Reshaping a nanobody against the Fic protein

A glutamate on a short helix of the cell filamentation protein Fic, from Pseudomonadota, sits where three parts of a nanobody meet: its framework, CDR2 and CDR3. Nearby lie two more glutamates and a hydrophobic patch. Every structure and binding change described here is a computational prediction, and none has been measured.

The target, possibly a single domain of the protein: MLDAVENTSVWTCRKIKAIVGLMEETINNVKAKLPKVYSRELIELLFVQPYCRIVNLVDEGIAKRQTASEYLKKLVSENILKEIEVGREKIYINIRFCEPKKLQDVKLS

The starting nanobody: EVQLVESGGGVVQPGGSLRLSCVASRIDFGFNLYAWYRQTPGNQRDWLATIFFSGSKRYADSVKGRFTVSRDNAKNTVYLQMNSLRPEDTALYYCRDIRYGYWGQGTLVTVSS

The two are predicted to dock like this:
């Protein structure tokens, strides 16, 4: 049994078994509140990384840049994501997947 | 150490087919997304396709209908089936995992008469 003792991320992340349940809940929530934003692929992307950027949605074929930005903003407005500014970039954190432990560890580069 | 190893590249005539493989090692394969990219000299890597862990797939317009991405979780392997190949498909093809962001070393595909 491997113990993830040392690889604590900036956030406390859920175990994979719990993630499937959280993902299904998020799917239902987004379908209900933001049906035009919803796609399975978007939700999967949000649950494979602790955070994402607009470019991540573009690079995985979810949406073009302007639409991807609109999707992320709408997800923030529904408290599914949290927006954090790091330098000149915006990073979007999946609240249900990870919860911040310490904000000082969010700085990238 | 995590490795993504692409294979299956080679020389093929226009209209031909190739199947690329990407074997992932020392990575938790199942809860992850995988993507294929390609690169020509002097250019940035171009996204081609992504396979999601549910089996859903997204493709760039330039390859839609000709390329099919798939995965075999039991073999820790991602595939790219390339049909109806054209000279402009000549490139170095890369596999990437999306969760951690690792890249393979690439496999060369040459489409020429």
């Amino acid at each position: 049994m491997l113990d993830a003792v040392e690889n604590t991320s900036v956030w406390t992340c859920r175990k994979i078994k719990a993630i499937v349940g959280l993902m299904e809940e998020t799917i239902n929530n987004v379908k209900a509140k933001l049906p035009k934003v919803y796609s399975r692929e978007l939700i999967e992307l949000l649950f494979v990384q602790p955070y994402c950027r607009i470019v991540n949605l573009v690079d995985e074929g979810i949406a073009k840049r302007q639409t991807a930005s609109e999707y992320l903003k709408k997800l923030v407005s529904e408290n599914i994501l949290k927006e954090i500014e790091v330098g000149r970039e915006k990073i979007y954190i999946n609240i249900r997947f990870c919860e911040p432990k310490k904000l000082q560890d969010v700085k990238l580069s | 150490e995590v490795q993504l190893v692409e294979s299956g590249g080679g020389v093929v005539q226009p209209g031909g087919s190739l199947r690329l493989s990407c074997v992932a090692s020392r990575i938790d394969f199942g809860f992850n997304l995988y993507a294929w990219y390609r690169q020509t000299p002097g250019n940035q890597r171009d996204w081609l396709a992504t396979i999601f862990f549910s089996g859903s797939k997204r493709y760039a317009d330039s390859v839609k209908g000709r390329f099919t991405v798939s995965r075999d979780n039991a073999k820790n392997t991602v595939y790219l089936q390339m049909n109806s190949l054209r000279p402009e498909d000549t490139a170095l093809y890369y596999c990437r995992d999306i969760r951690y962001g690792y890249w393979g070393q690439g496999t060369l595909v040459t489409v020429s008469s």

Numbering runs sequentially along each chain, without an antibody scheme. That glutamate is target E60, and the other two are E41 and E44. Each step makes one or more swaps in the binder and is compared with the running best, initially the starting design.

We begin with F52V+F53Y in CDR2. F52 lies against target E41, E44 and I62, while F53 touches M23, E44 and V48. Predicted binding is much weaker, with no reliable pose. Valine may cover too little surface, or the tyrosine hydroxyl may suit its hydrophobic neighbors poorly.

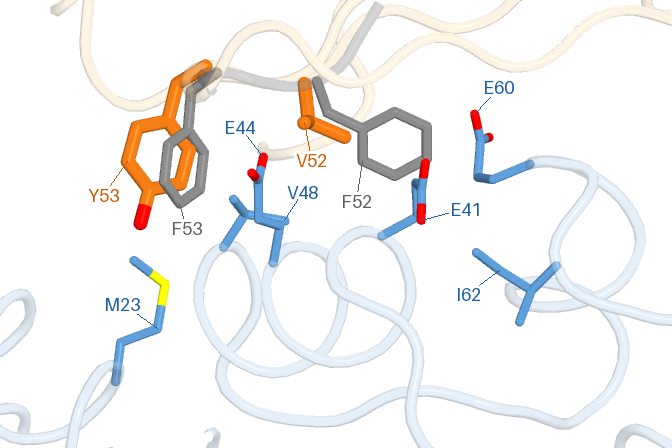
F52V+F53Y on the earlier pose near target M23, E41, E44 and I62, with old side chains gray, new ones orange and target residues blue. Throughout, dashed lines are the polar contacts of just the one model drawn; the text goes by what most predictions agree on, which may be fewer bonds.

Next comes F52Y+S56Y+I98D. Besides F52, this replaces S56, which touches target E41, and CDR3's I98, which rests on E60 and hydrogen-bonds through its backbone to Q49. Computed binding drops sharply, and the pose becomes uncertain. An aspartate beside E60 could be repelled, though either tyrosine may contribute.

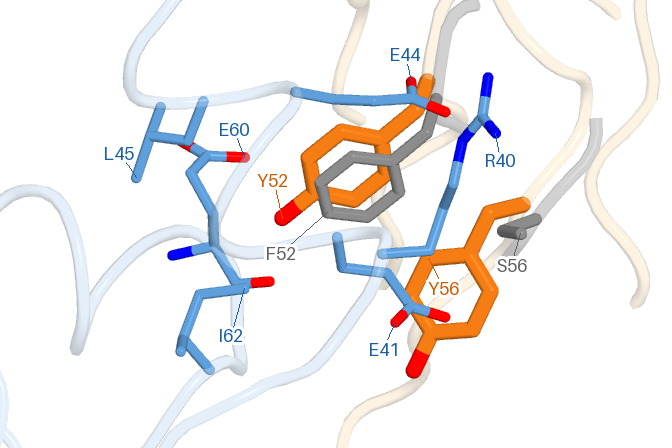
F52Y+S56Y on the earlier pose near target E41, E44 and I62.

I98T changes that same E60-facing isoleucine alone. The variant is predicted to bind more tightly and becomes the running best. T98 nestles against target V48, Q49 and E60, trading the backbone bond to Q49 for a hydrogen bond to E60. Threonine keeps a branched shape while offering a hydroxyl, which probably suits this boundary between nonpolar and acidic surface.

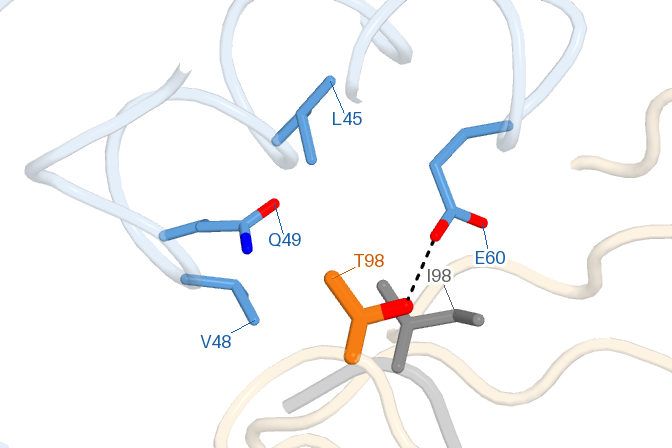
I98T with target V48, Q49 and E60.

F31H+F52Y+R99G alters all three CDRs. F31 covers target I16, I19, F47 and V48, F52 lies over E41, E44 and I62, and R99 leans on V48. Predicted binding is far weaker. Y52 adds a bond to the E60 backbone, but H31 and G99 only graze the target, and binder R58 loses its bond to the I62 backbone. Lost hydrophobic packing is a likely cost.

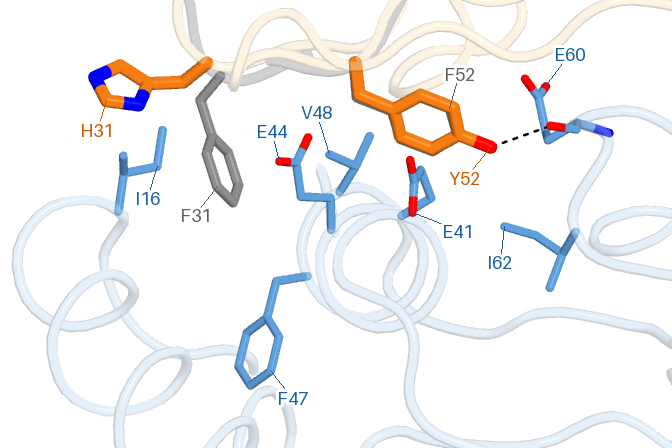
F31H and F52Y with target I16, F47, V48 and E60.

In D28I+S54A+S56T, the outgoing D28 brushes target T12 and I16, S54 touches R40 and bonds to E44 by both side chain and backbone, and S56 meets E41. Computed binding goes up, and all three swaps carry forward. I28 makes no lasting contact, A54 keeps the R40 contact and backbone bond, and T56 hydrogen-bonds to E41. Binder F31 shifts from I16 to M23, while F53 stops packing against E44 and V48. The new E41 bond may help, but no swap can be credited alone.

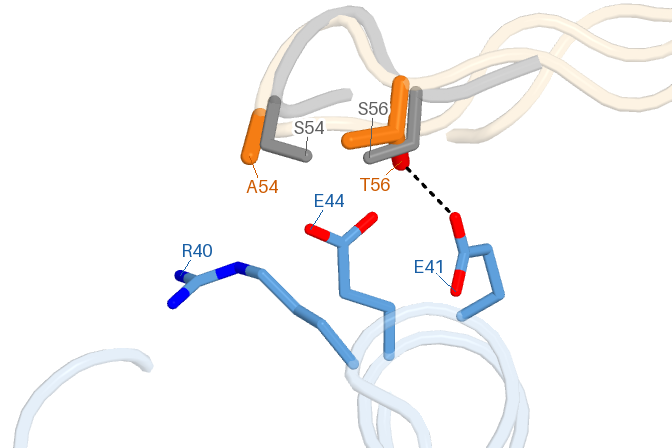
S54A+S56T with target R40, E41 and E44.

F31I+R96Y replaces the ring now covering target I19, M23, F47 and V48, plus a CDR3 arginine that just reaches E60. This is predicted to destabilize the complex severely, leaving no dependable pose. Isoleucine may span the patch less well, and removing a positive charge near E60 could add to the loss.

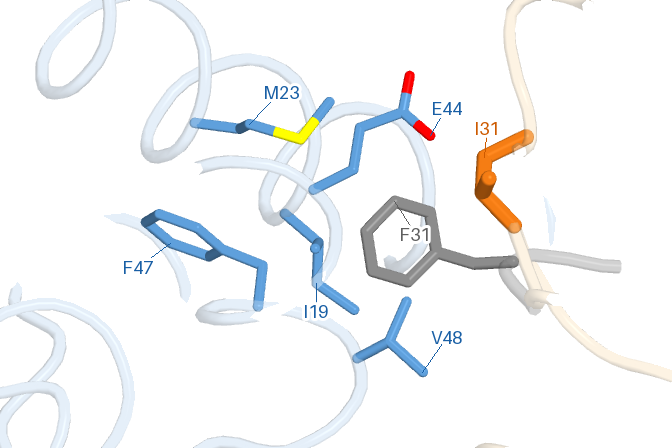
F31I on the earlier pose near target I19, M23, F47 and V48.

With N32D+F53Y+R96G, the old N32 skims target V48, F53 touches V20 and bonds to E44 through its backbone, and R96 lies at the edge of E60. Predicted binding is much weaker, and the model cannot place the binder confidently. Adding an acid while removing a base plausibly works against this acidic site.

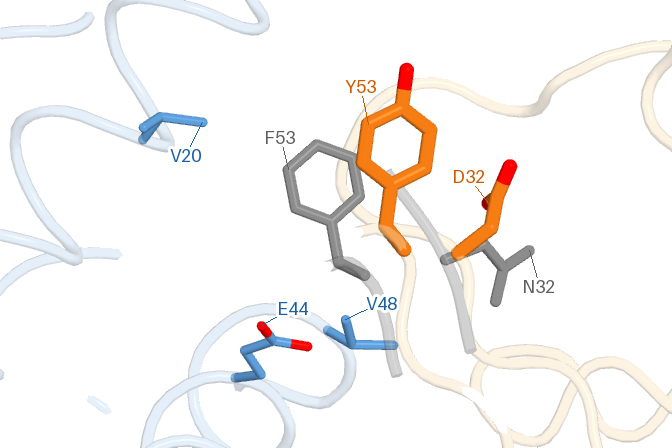
N32D and F53Y on the earlier pose near target V20, E44 and V48.

R58S removes a CDR2 arginine that forms a salt bridge with target E41 and hydrogen-bonds to the backbone of G61 and I62. Computed binding falls steeply, with no trustworthy pose. Serine presumably lacks the reach and charge to link that helix and loop.

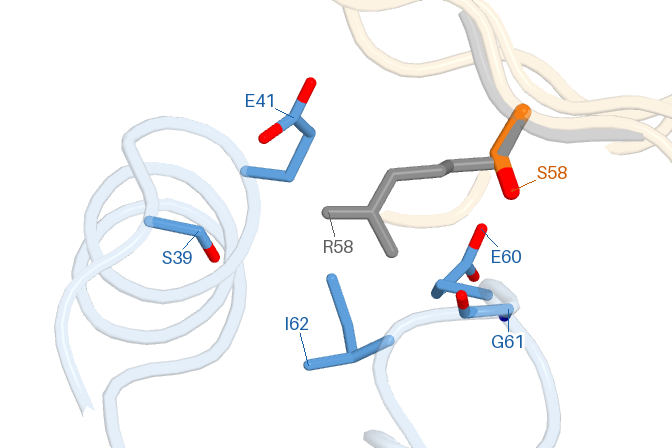
R58S on the earlier pose near target E41, G61 and I62.

F31Y+F52L+F53W exchanges three phenylalanines: F31 on the target's hydrophobic patch, F52 over E41, E44 and I62, and F53 beside V20. The variant is predicted to bind far more weakly and has no settled pose. All three replacements can pack, so shape may matter as much as hydrophobicity.

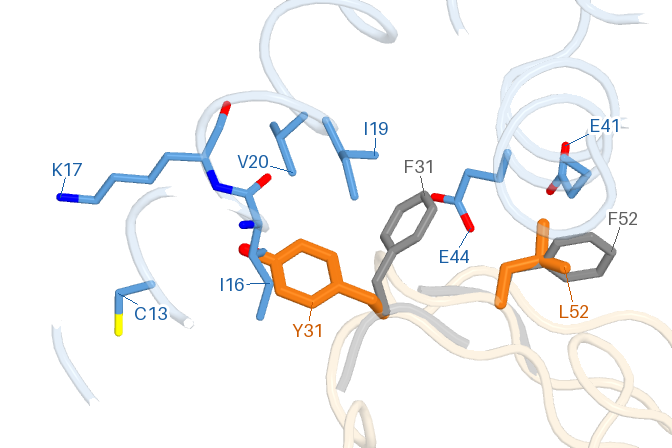
F31Y and F52L on the earlier pose near target I19, V20, E41 and E44.

F31K+T50R puts positive charges in place of the F31 ring and CDR2's T50, which hydrogen-bonds to target E60. Predicted binding is much weaker, and no clear pose emerges. Lysine would bring charge onto a nonpolar patch, and arginine may be too long for the space beside E60.

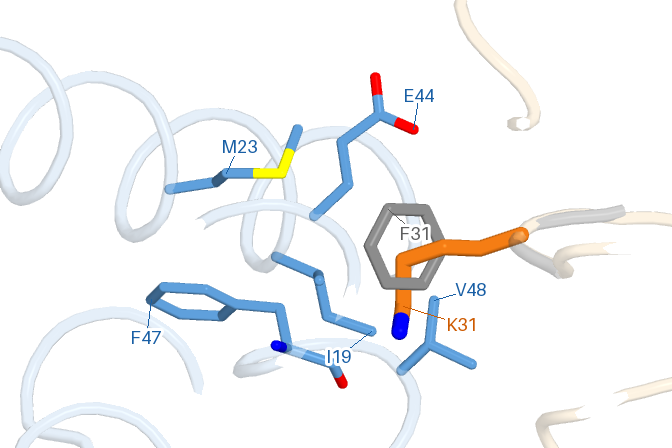
F31K on the earlier pose near target I19, M23, F47 and V48.

F31N+R99P changes two residues that rest on target V48. The pair is predicted to destabilize the complex greatly, and the binder's position is uncertain. Asparagine offers little hydrophobic surface, while proline could distort CDR3.

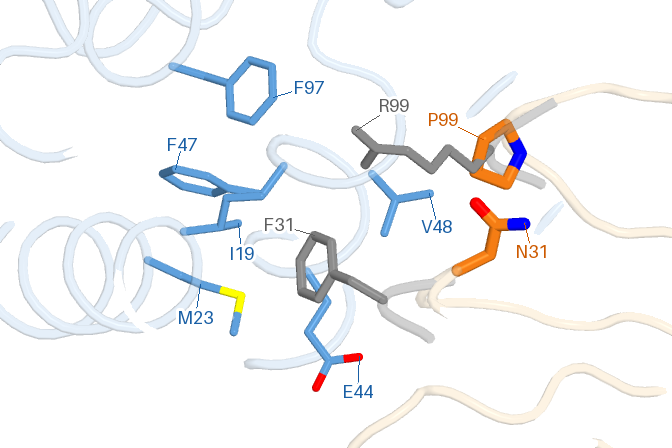
F31N+R99P on the earlier pose near target I19, F47 and V48.

R58H returns to the arginine joining target E41 to the G61 and I62 backbone. Computed binding goes down a long way. H58 touches all three residues and bonds to the backbone of E60 and G61, but the salt bridge is gone. Together with R58S, this suggests that the position needs a long, positively charged side chain.

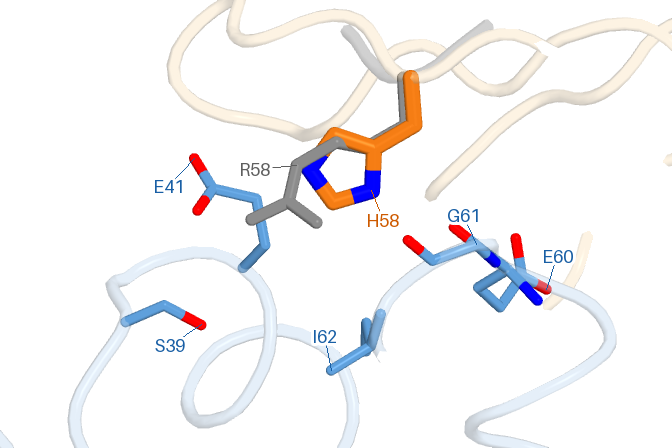
R58H with target E41, E60, G61 and I62.

T98I restores the original isoleucine where threonine touches target V48 and Q49 and bonds to E60. Predicted binding is far weaker, without a reliable pose. That supports a role for the hydroxyl, although the contacts do not explain so large a loss, since the starting design accommodated isoleucine.

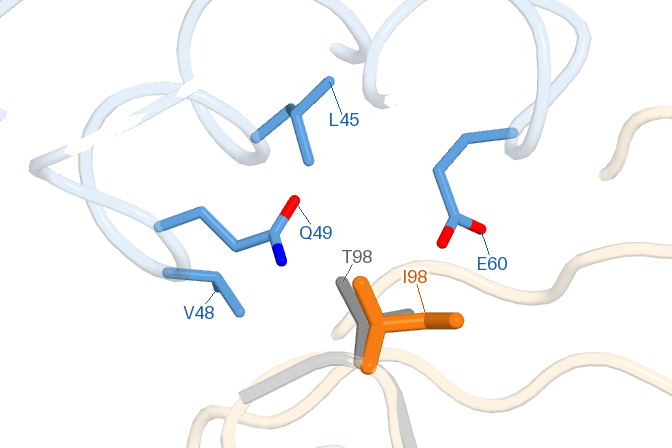
T98I on the earlier pose near target V48, Q49 and E60.

F53M+K57G replaces the ring beside target V20 and a lysine with no persistent target contact. This is predicted to stabilize the complex, and both swaps join the running best. M53 packs against M23, E44 and V48 and keeps the backbone bond to E44. G57 stays clear of the target, but its neighbor R58 now also packs against G61. Flexible methionine may fit better, or glycine may let CDR2 settle.

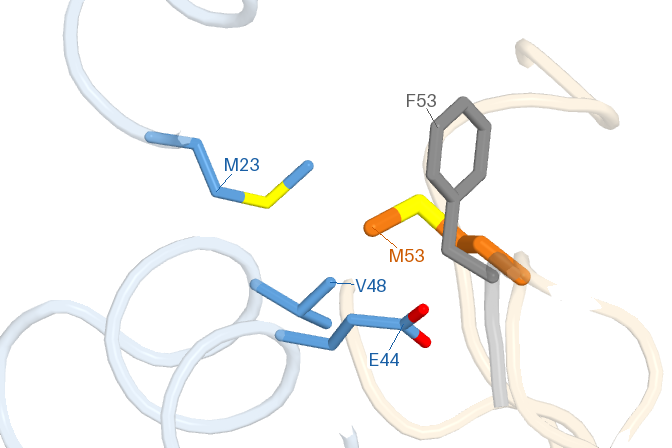
F53M with target M23, E44 and V48, the old binder laid onto the new pose.

Of the residues changed in G30D+T98P+Y100F, only T98 holds steady contacts, with target V48, Q49 and E60. Computed binding goes down. P98 bonds to Q49 through its backbone and touches E60 without bonding to it, while binder W47 stops packing on D59. D30 and F100 remain off the interface. The missing hydroxyl is again a plausible cause.

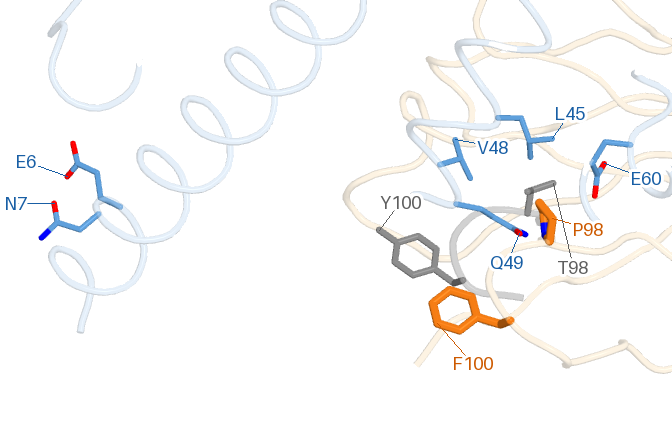
T98P and Y100F with target V48, Q49 and E60.

L33F+F52Y+R99H replaces L33 on target L45 and V48, F52 on E41, E44 and I62, and R99 on V48. The variant is predicted to bind more weakly. F33 reaches E44 and E60 too, Y52 bonds to the E60 backbone but leaves E44 and I62, and H99 bonds to the V48 backbone. Elsewhere, binder R58 gains backbone bonds, but W47 loses D59 and F31 trades F47 for I16. The larger side chains may be nudging the interface out of register.

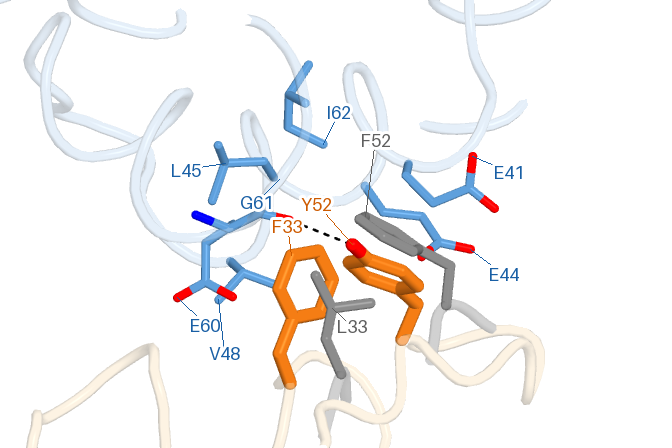
L33F and F52Y with target E41, L45, V48 and E60.

F31Y+N32V+T98E changes F31, now on target I19, V20, F47 and V48, along with the lightly engaged N32 and the E60 partner T98. Predicted binding is much weaker, and no pose is convincing. Glutamate facing E60 invites repulsion, and tyrosine may bury its hydroxyl poorly.

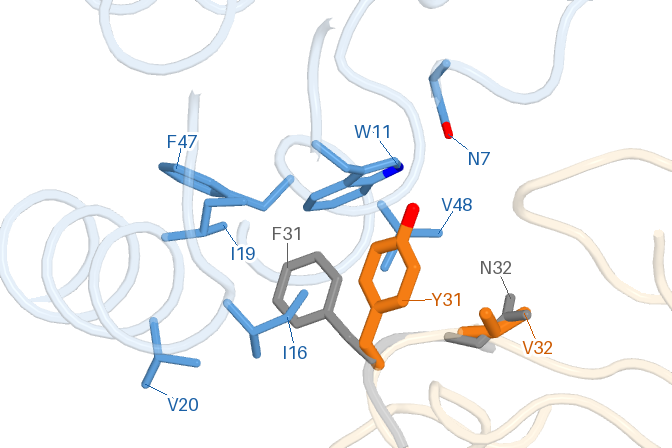
F31Y and N32V on the earlier pose near target I19, V20, F47 and V48.

In N32T+L33W+R58H, the old N32 grazes target V48, L33 sits on L45 and V48, and R58 pairs with E41. Computed binding falls heavily, leaving the pose unresolved. R58H was already costly alone, and tryptophan may overfill the leucine's space.

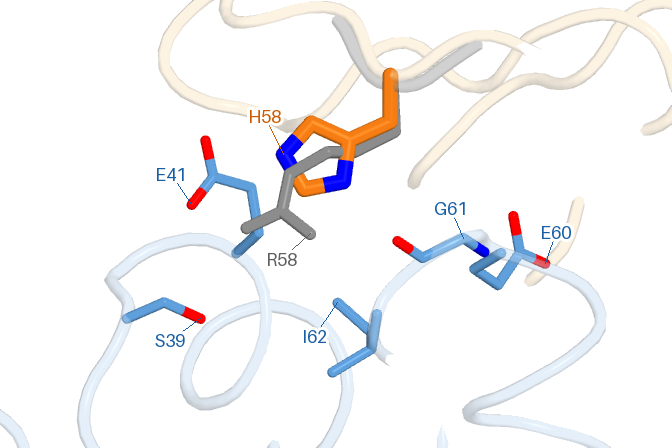
R58H on the earlier pose near target E41, G61 and I62.

N32D+T50I+Y100R replaces N32 at the edge of target V48, T50 bonded to E60, and Y100, which has no stable contact. The swaps are predicted to destabilize the complex strongly, with no dependable pose. Isoleucine cannot supply threonine's side-chain hydrogen bond, and D32 adds negative charge near an acidic surface.

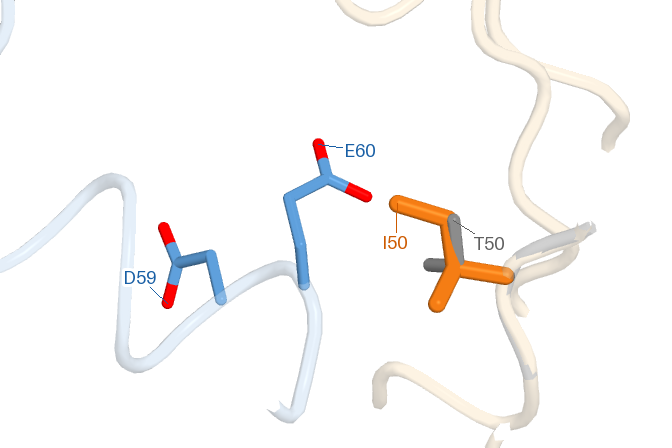
T50I on the earlier pose near target D59 and E60.

The best design overall carries D28I+F53M+S54A+S56T+K57G+I98T. It is predicted to bind much more tightly than the start, with a confidently modelled interface.

Its sequence: EVQLVESGGGVVQPGGSLRLSCVASRIIFGFNLYAWYRQTPGNQRDWLATIFMAGTGRYADSVKGRFTVSRDNAKNTVYLQMNSLRPEDTALYYCRDTRYGYWGQGTLVTVSS

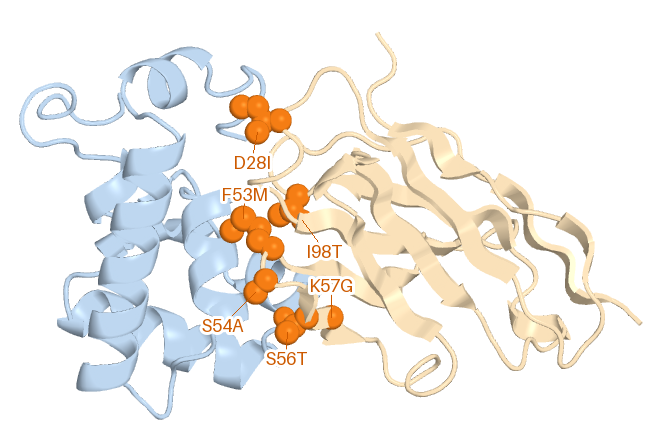
The final complex, with the target pale blue, the binder pale orange and side chains that differ from the start as orange spheres.

Against this target, the predictions favor compact hydrogen-bond donors beside the glutamates and well-fitted hydrophobic side chains over the nonpolar patch. The clearest preferences, each isolated by single swaps, are binder R58 reaching target E41 and the G61 and I62 backbone, and T98 bonding to E60. Binder T50 also bonds to E60, T56 bonds to E41, and the backbone of M53 and A54 holds E44.

For packing, the favored design places F31 on target I19, V20, F47 and V48, L33 on L45 and V48, F52 across E41, E44 and I62, and M53 against M23 and V48. Binder R99 also leans on V48, and framework W47, never varied, covers the target from D59 to G61. The predictions argue against shortening R58, putting an acid or a purely nonpolar side chain at 98, replacing F31 or F52, and enlarging L33, though the evidence on acids and on those last three positions comes only from combined swaps.